Interviewer: The target is a 4-oxalocrotonate tautomerase-like domain-containing protein from Piscirickettsiaceae.

Target sequence: MPLIQITLPETALDESQQAQLAQQATDILLSLEGMATNPKARRLTWTYFQTHPKNAFYIGGEGNQPHPHYRVDVTVFAKTLTAEKKGALTRQLTDAVLDIEGSDHNMLNAARIWVMIHEIEEGNWGGAGQIYSMENLRKLLS

Starting nanobody, numbered sequentially along the chain: EVQLVESGGGVVQPGGSLRLSCVASRIIYKLDYAAWYRQTPGNQRDWLATIFINGRTSYADSVKGRFTVSRDNAKNTVYLQMNSLRPEDTALYYCRDLERSYWGQGTLVTVSS

Folding the sequences together gives this model.
Amino acid sequence: MPLIQITLPETALDESQQAQLAQQATDILLSLEGMATNPKARRLTWTYFQTHPKNAFYIGGEGNQPHPHYRVDVTVFAKTLTAEKKGALTRQLTDAVLDIEGSDHNMLNAARIWVMIHEIEEGNWGGAGQIYSMENLRKLLS
Amino acid sequence: EVQLVESGGGVVQPGGSLRLSCVASRIIYKLDYAAWYRQTPGNQRDWLATIFINGRTSYADSVKGRFTVSRDNAKNTVYLQMNSLRPEDTALYYCRDLERSYWGQGTLVTVSS
Repeated sequence: MPLIQITLPETALDESQQAQLAQQATDILLSLEGMATNPKARRLTWTYFQTHPKNAFYIGGEGNQPHPHYRVDVTVFAKTLTAEKKGALTRQLTDAVLDIEGSDHNMLNAARIWVMIHEIEEGNWGGAGQIYSMENLRKLLS
Repeated sequence: EVQLVESGGGVVQPGGSLRLSCVASRIIYKLDYAAWYRQTPGNQRDWLATIFINGRTSYADSVKGRFTVSRDNAKNTVYLQMNSLRPEDTALYYCRDLERSYWGQGTLVTVSS
């Protein structure tokens, strides 16, 4: 049910690194949702990697940046994460990207990762041709 | 206030094995989402392995197949089993609590003949 979209330069992570990051991001998010050991919840956790050419990224209007920057978009149902858990999600996803990338955990490197959290109100998330409700999801995940 | 203590480092010959341990200084502090890193002088810390709350593990390519991270919840301890050690594995090894972002002090591993 959560969606994770990771936007990065096409050469930032190889296939093995992307697979590791997808696994870690899934484990992080499910742990914070209280579903770390639920295989049904894991099957409803999607991760996309959305690569861009290096010449498609600018900071302050300047291209040709020497270090990759990552945008991590996490989409969840509203009221599933507290403010504290959103903070933990942000820190843990940032650490996971830096670990996989092979970079030290310092503020300069951490600043290259943005984590954006998108909350979908009940009634606005469809799947399998139907609107997922919290009631239907509880039944599906139990 | 809470400290992670690594132990088990030492001098070994190439091809040898060591097991590192990481324990939190307070018994009520759960160390269940943790990672291992290593650092050589003048270089950054390199990530090696992670163990998640659910017991899943993840490894850097450089150590996959040789190193195993594990956890003993009853002892509140996270381990790194290092096999087939090479001189390149000589480093200061750190444990980190990934839930709380605490680092340990490190334990030195030297692989030399």

Designer: Every structure and binding effect here is a computed estimate, not a measurement.

Interviewer: Would the nanobody bind better or worse after Ser101Asp?

Designer: Much worse, by prediction. Ser101, in CDR3, only grazes the target's Asp95, and the variant has no reliable docked arrangement. Placing one carboxylate near another may cause repulsion. The starting design remains the current lead.

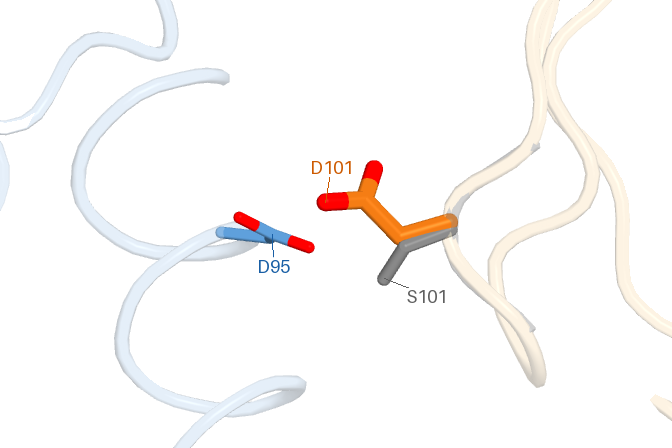
Ser101Asp is overlaid on the earlier design's pose near Asp95, with the old side chain gray, the new one orange and target residues blue. Dashes in these pictures mark polar contacts in a single prediction; the discussion ignores those that don't recur across predictions.

Interviewer: Does Phe52Tyr hurt binding?

Designer: Yes, the predicted loss is large. Phe52, in CDR2, rests against the target's Gln24 and Asp27, whereas the tyrosine variant cannot be placed with confidence. The added hydroxyl may lack room against this helix, so phenylalanine stays.

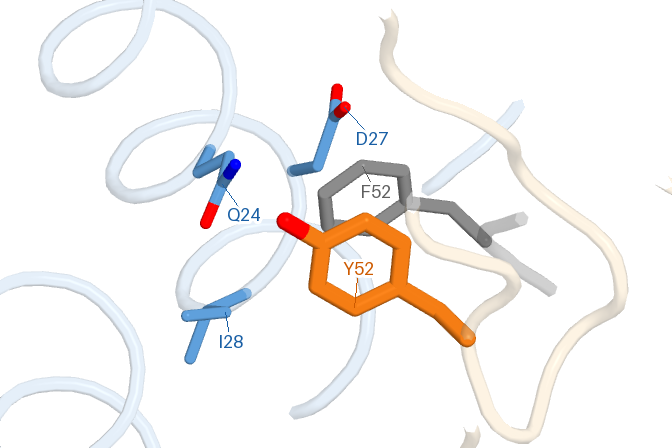
Phe52Tyr is shown with the target's Gln24, Asp27 and Ile28.

Interviewer: How does Tyr59Arg + Ser101Asp affect recognition of the target?

Designer: Predicted recognition suffers badly. In the current lead, the backbone of CDR2's Tyr59 hydrogen-bonds to the target's Gln20, and Ser101 brushes its Asp95. The variant has no dependable pose. Ser101Asp does comparable damage alone, so we learn only that Arg59 does not rescue it.

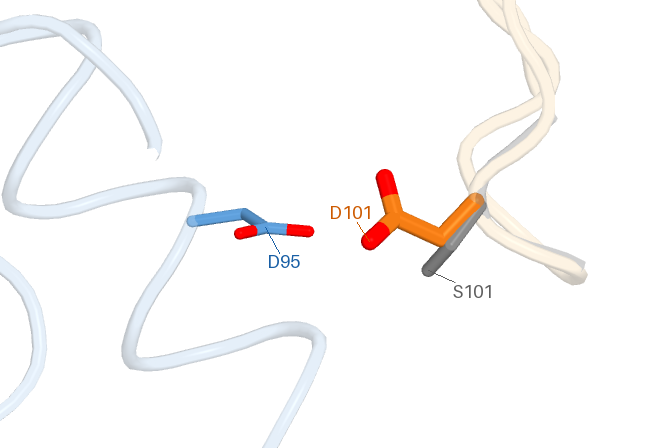
Ser101Asp is overlaid on the earlier design's pose beside the target's Asp95.

Interviewer: Would the Asn54Ser variant outcompete the current lead?

Designer: Yes, plausibly by a wide margin. Asn54, in CDR2, hydrogen-bonds to the target's Asp27 and to the backbone of Ala36, which it also leans on. Serine gives up the backbone bond but keeps the other contacts. The nanobody's Ile53 now meets the target's Ser31, although framework Arg45 loses its salt bridge to Asp104. A smaller side chain may let the loop settle more comfortably. This becomes the current lead.

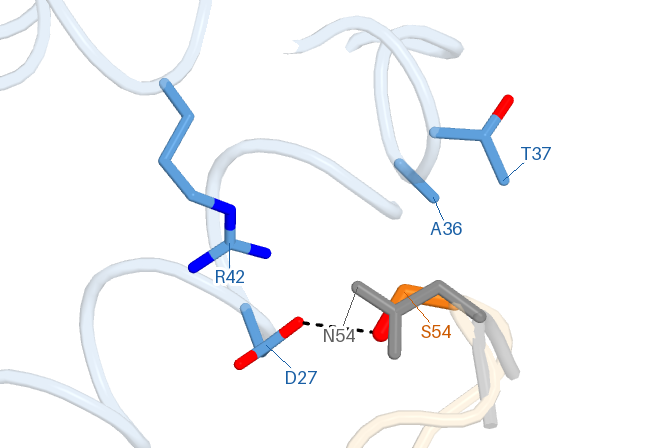
Asn54Ser is shown with the target's Asp27, Ala36, Thr37 and Arg42.

Interviewer: Estimate whether Arg96Asn + Arg100Asp improves, impairs or maintains binding.

Designer: It likely impairs binding severely. Arg96, in CDR3, forms a salt bridge with the target's Asp95 and a hydrogen bond with His105, while Arg100 has no lasting contact. With both replaced, no convincing complex emerges. Losing the salt bridge is a reasonable suspect, but the pair also makes the loop much more negative near an acidic surface. Neither is kept.

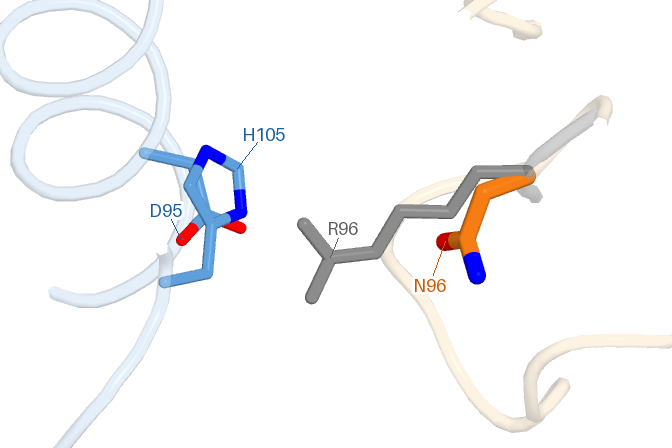
Arg96Asn is overlaid on the earlier design's pose with the target's Asp95 and His105.

Interviewer: True or false: with Gly55Asp + Leu98Arg, the nanobody no longer binds as well as the current lead.

Designer: False; it is predicted to bind better. In CDR3, Leu98 hardly reaches the target's Gln92. Arginine hydrogen-bonds to that residue's backbone, lies against Asp95 and forms a salt bridge with Asp99, so a long, positive side chain seems to suit this acidic helix. Position 55, in CDR2, makes no steady contact either way. That loop loses Ile53's contact with the target's Ser31, Ser54's with Ala36 and Thr57's backbone bond to Gln23. Arg98 offers the clearer explanation, though it is not tested alone. Both substitutions enter the current lead.

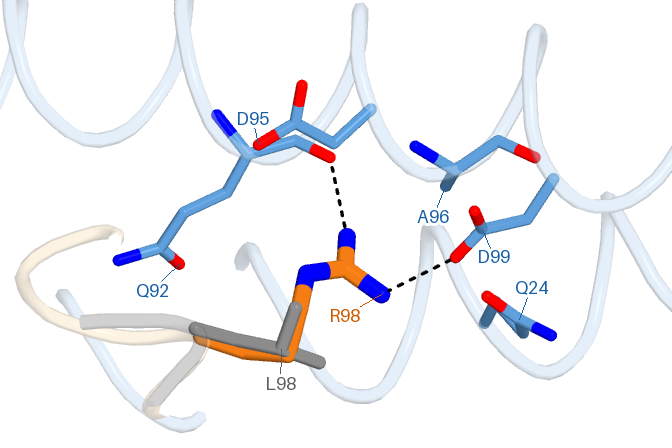
Leu98Arg is shown with the target's Gln24, Gln92, Asp95, Ala96 and Asp99.

Interviewer: Would binding be better or worse after Arg100Asn?

Designer: Neither, it should be similar. Neither side chain holds on to the target, which may explain the tolerance. The nanobody's Asp61 comes near the target's similarly charged Asp14, with no evident net cost. The current lead stands.

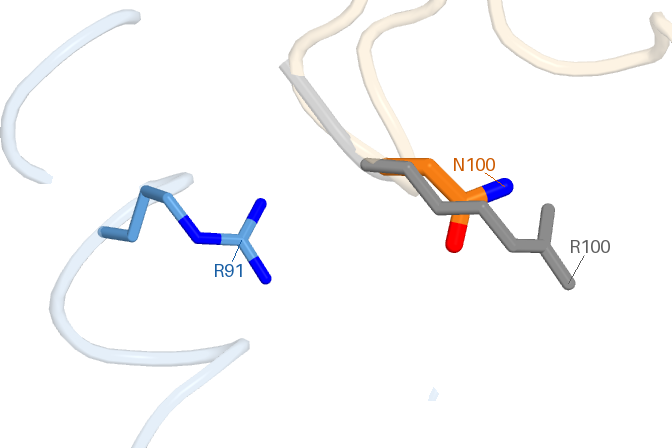
Arg100Asn is shown with the target's Arg91.

Interviewer: Does Tyr33Trp hurt binding?

Designer: Yes, it is expected to. Tyr33, in CDR1, sits against the target's Ile28 and Gln92, and so does tryptophan. Elsewhere, the nanobody's Arg56 stops resting on the target's Asp27, and Arg98 on Asp95. Thr57 regains its bond to the target's Gln23, while Asp61 approaches Asp14. The bulkier ring may shift the interface, and tyrosine stays.

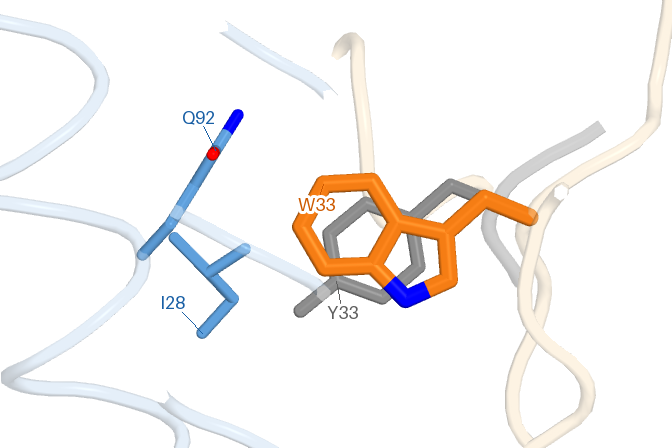
Tyr33Trp is shown with the target's Ile28 and Gln92.

Interviewer: What does Tyr33Ile do to recognition?

Designer: Recognition suffers greatly in the prediction. Isoleucine loses the target's Ile28 and only skims Gln92. The nanobody's Ser54 also loses its hydrogen bond to Asp27 and replaces Ile53 against Ala36, while Asp61 gains a bond to the target's Gln20. A short, branched side chain apparently cannot span the gap that tyrosine fills, so it is dropped.

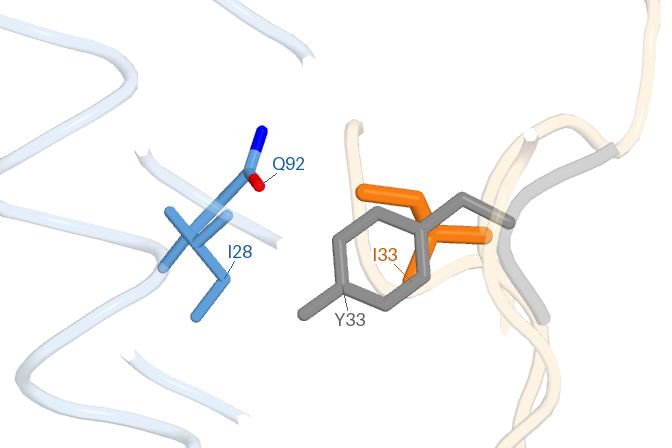
Tyr33Ile is shown with the target's Ile28 and Gln92.

Interviewer: Would the Ser54Asn variant outcompete the current lead?

Designer: No, plausibly it would lose. Asparagine keeps the hydrogen bond to the target's Asp27 and recovers both its packing and its backbone bond with Ala36, but the nanobody's Ile53 loses touch with that alanine. The extra hydrogen bond seems not to repay the extra bulk, in agreement with the earlier swap. Serine stays.

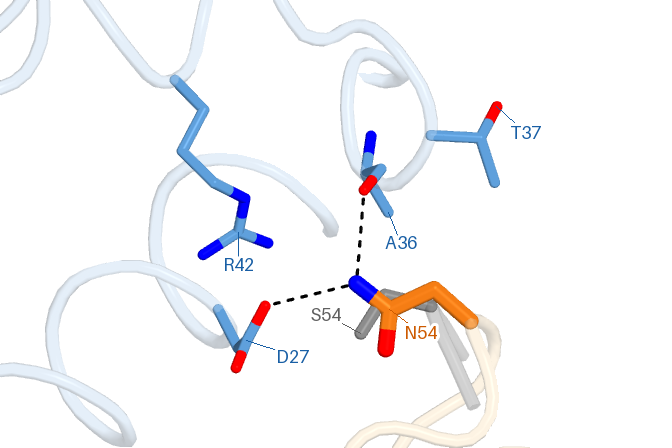
Ser54Asn is shown with the target's Asp27, Ala36, Thr37 and Arg42.

Interviewer: Does Tyr33Leu + Thr50Asn + Ile53His improve, impair or maintain binding?

Designer: It likely impairs it greatly. In the current lead, Tyr33 meets the target's Ile28 and Gln92, Thr50 in CDR2 grazes Gln24 and Asp99, and Ile53 rests on Ala36. The variant finds no trustworthy pose. Losing the aromatic ring would fit the isoleucine result, but the three effects cannot be separated. None is kept.

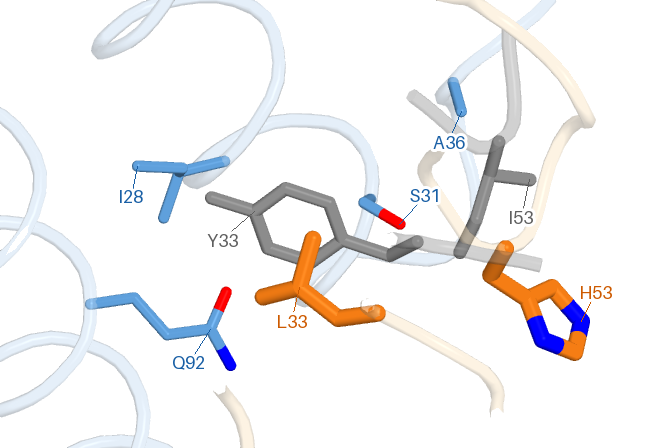
Tyr33Leu and Ile53His are shown with the target's Ile28, Ser31, Ala36 and Gln92.

Interviewer: True or false: with Ser58Asn + Glu99Asp, the nanobody no longer binds as well as the current lead.

Designer: True, it is predicted to bind less well. Ser58, in CDR2, touches and hydrogen-bonds to the target's Gln24. Asparagine spreads across Gln20, Gln23 and Gln24, bonding to the latter two. The nanobody's Glu99 merely brushes the target's Arg91 and Gln92, whereas aspartate bonds to Gln92. Other contacts appear too, though framework Tyr37 loses the target's His105 and Ile53 loses Ala36. With so much gained, the contacts do not readily explain the decline. The pair is set aside.

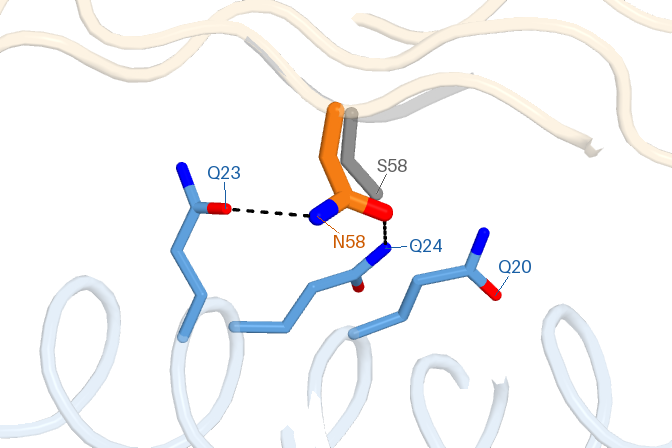
Ser58Asn is shown with the target's Gln20, Gln23 and Gln24.

Interviewer: Would binding be better or worse after Ser54Gln?

Designer: Worse, according to the model. Glutamine abandons serine's hydrogen bond to the target's Asp27 and lies against Thr37. The nanobody's Arg56 gains a salt bridge to Asp27, but its Asp61 nears the target's Asp14. As with asparagine, a longer side chain seems to suit this spot less well, so serine remains.

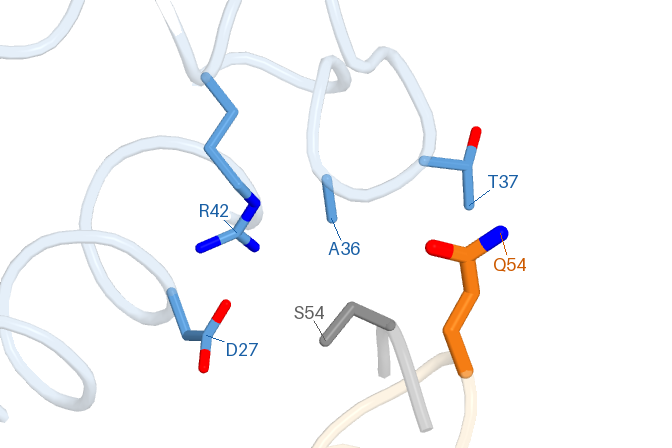
Ser54Gln is shown with the target's Asp27, Ala36, Thr37 and Arg42.

Interviewer: Does Tyr29Pro + Ser58Asp + Arg100Asn hurt binding?

Designer: No, it is predicted to help. Where Ser58 engages only the target's Gln24, aspartate hydrogen-bonds to both Gln20 and Gln24 and rests on Gln20. A carboxylate is a good acceptor for glutamine amides. The nanobody's Ser54 also regains contact with Ala36. Positions 29 and 100 make no steady contact before or after, and Arg100Asn alone looks neutral. Asp58 is an appealing explanation, but Pro29 could contribute by shaping CDR1. All three join the current lead.

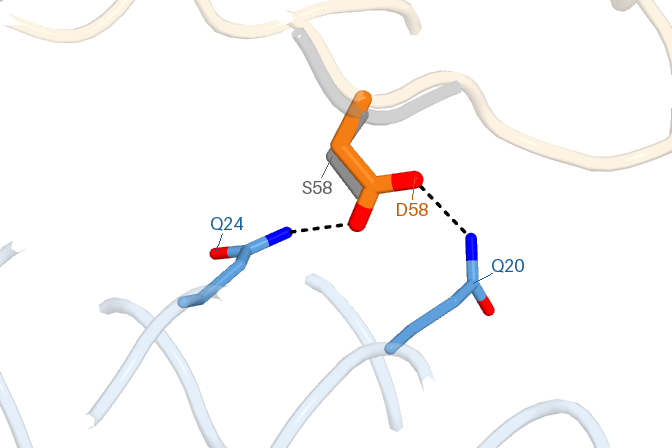
Ser58Asp is shown with the target's Gln20 and Gln24.

Interviewer: How does Ser101Ala affect recognition?

Designer: Predicted recognition looks essentially the same. Serine lightly touches the target's Arg91 and Asp95, and alanine only Arg91. The hydroxyl seems dispensable, suggesting that aspartate's earlier trouble comes from its charge or size. The current lead keeps serine.

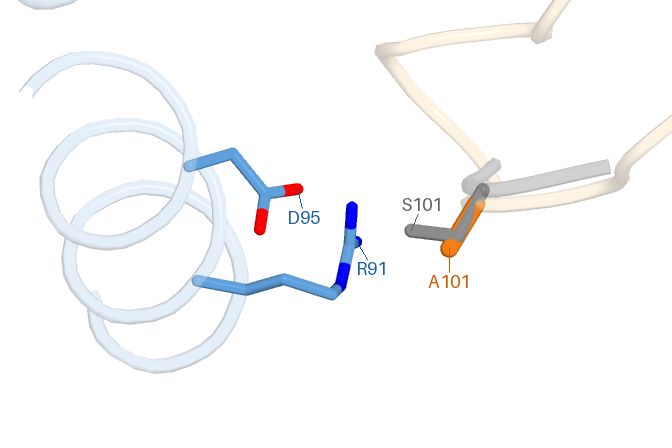
Ser101Ala is shown with the target's Arg91 and Asp95.

Interviewer: Would the Asp58Met variant outcompete the current lead?

Designer: No, it would probably lose. Methionine lies across the target's Gln20, Gln23 and Gln24 but makes neither of aspartate's hydrogen bonds. The nanobody's Trp47 and Arg96 gain packing against the target's Ile100 and His105 respectively, while Arg56 loses it against Asp27. Broader contact apparently does not replace polar pairing here, so aspartate stays.

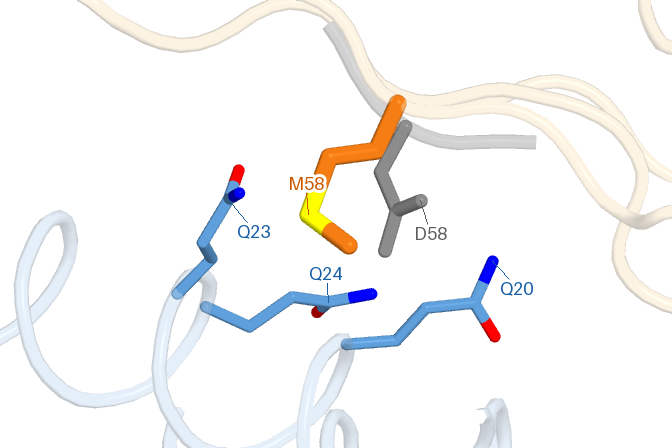
Asp58Met is shown with the target's Gln20, Gln23 and Gln24.

Interviewer: Estimate whether Asp58Asn + Glu99Lys + Ser101Glu improves, impairs or maintains binding.

Designer: It likely impairs binding sharply. In the current lead, Asp58 bonds to the target's Gln20 and Gln24, Glu99's backbone bonds to Arg91, and Ser101 skims Arg91 and Asp95. The variant cannot be docked reliably. Lys99 might repel the target's Arg91, and Glu101 its Asp95, but no single substitution can be blamed. None is carried forward.

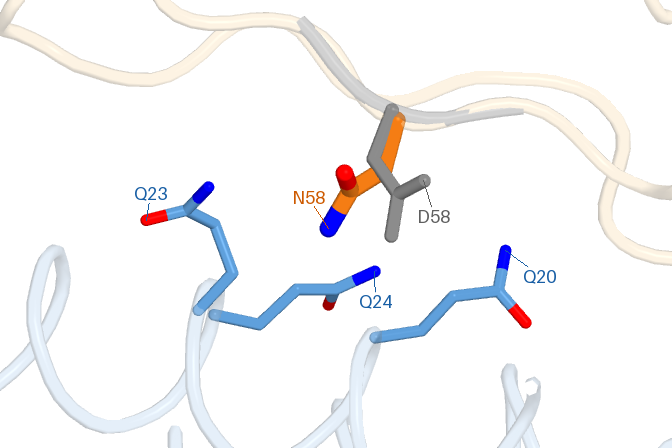
Asp58Asn is overlaid on the earlier design's pose with the target's Gln20, Gln23 and Gln24.

Interviewer: Which design comes out best overall?

Designer: The one carrying Tyr29Pro + Asn54Ser + Gly55Asp + Ser58Asp + Leu98Arg + Arg100Asn. It is predicted to bind far better than the start, with a confidently modelled interface.

Its sequence is: EVQLVESGGGVVQPGGSLRLSCVASRIIPKLDYAAWYRQTPGNQRDWLATIFISDRTDYADSVKGRFTVSRDNAKNTVYLQMNSLRPEDTALYYCRDRENSYWGQGTLVTVSS

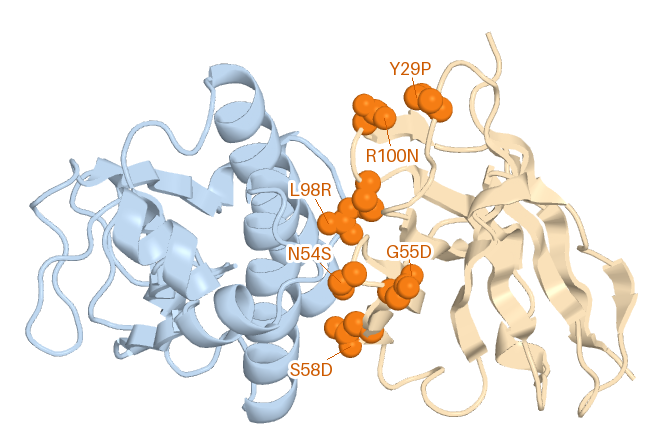
The whole final complex is shown with the target pale blue, the nanobody pale orange and side chains that differ from the start as orange spheres.

Interviewer: What does this target want from a binder?

Designer: The predictions favor a binder that engages both of the site's helices. Along the first, they favor a short hydrogen-bond acceptor, Asp58, facing the target's Gln20 and Gln24, a plain aromatic ring, Phe52, against Gln24 and Asp27, and a small donor, Ser54, for Asp27. The nanobody's Ile53 rests on the nearby Ala36, and Tyr33 bridges the helices at Ile28 and Gln92.

On the second helix, the favored design pairs Arg96 and Arg98 with the target's Asp95 and Asp99. The framework contributes as well, with Tyr37 and Trp47 against the target's Asp99 and Gln44 against its Gly102 to Asp104 loop.

The predictions argue against tyrosine at nanobody position 52, longer amides at 54, methionine at 58, a bulkier ring or a short aliphatic side chain at 33, and an acid at 101. Asparagine at 100 and alanine at 101 look tolerated. Extra contacts alone are a poor guide, since several variants gain them and are still predicted to bind less well.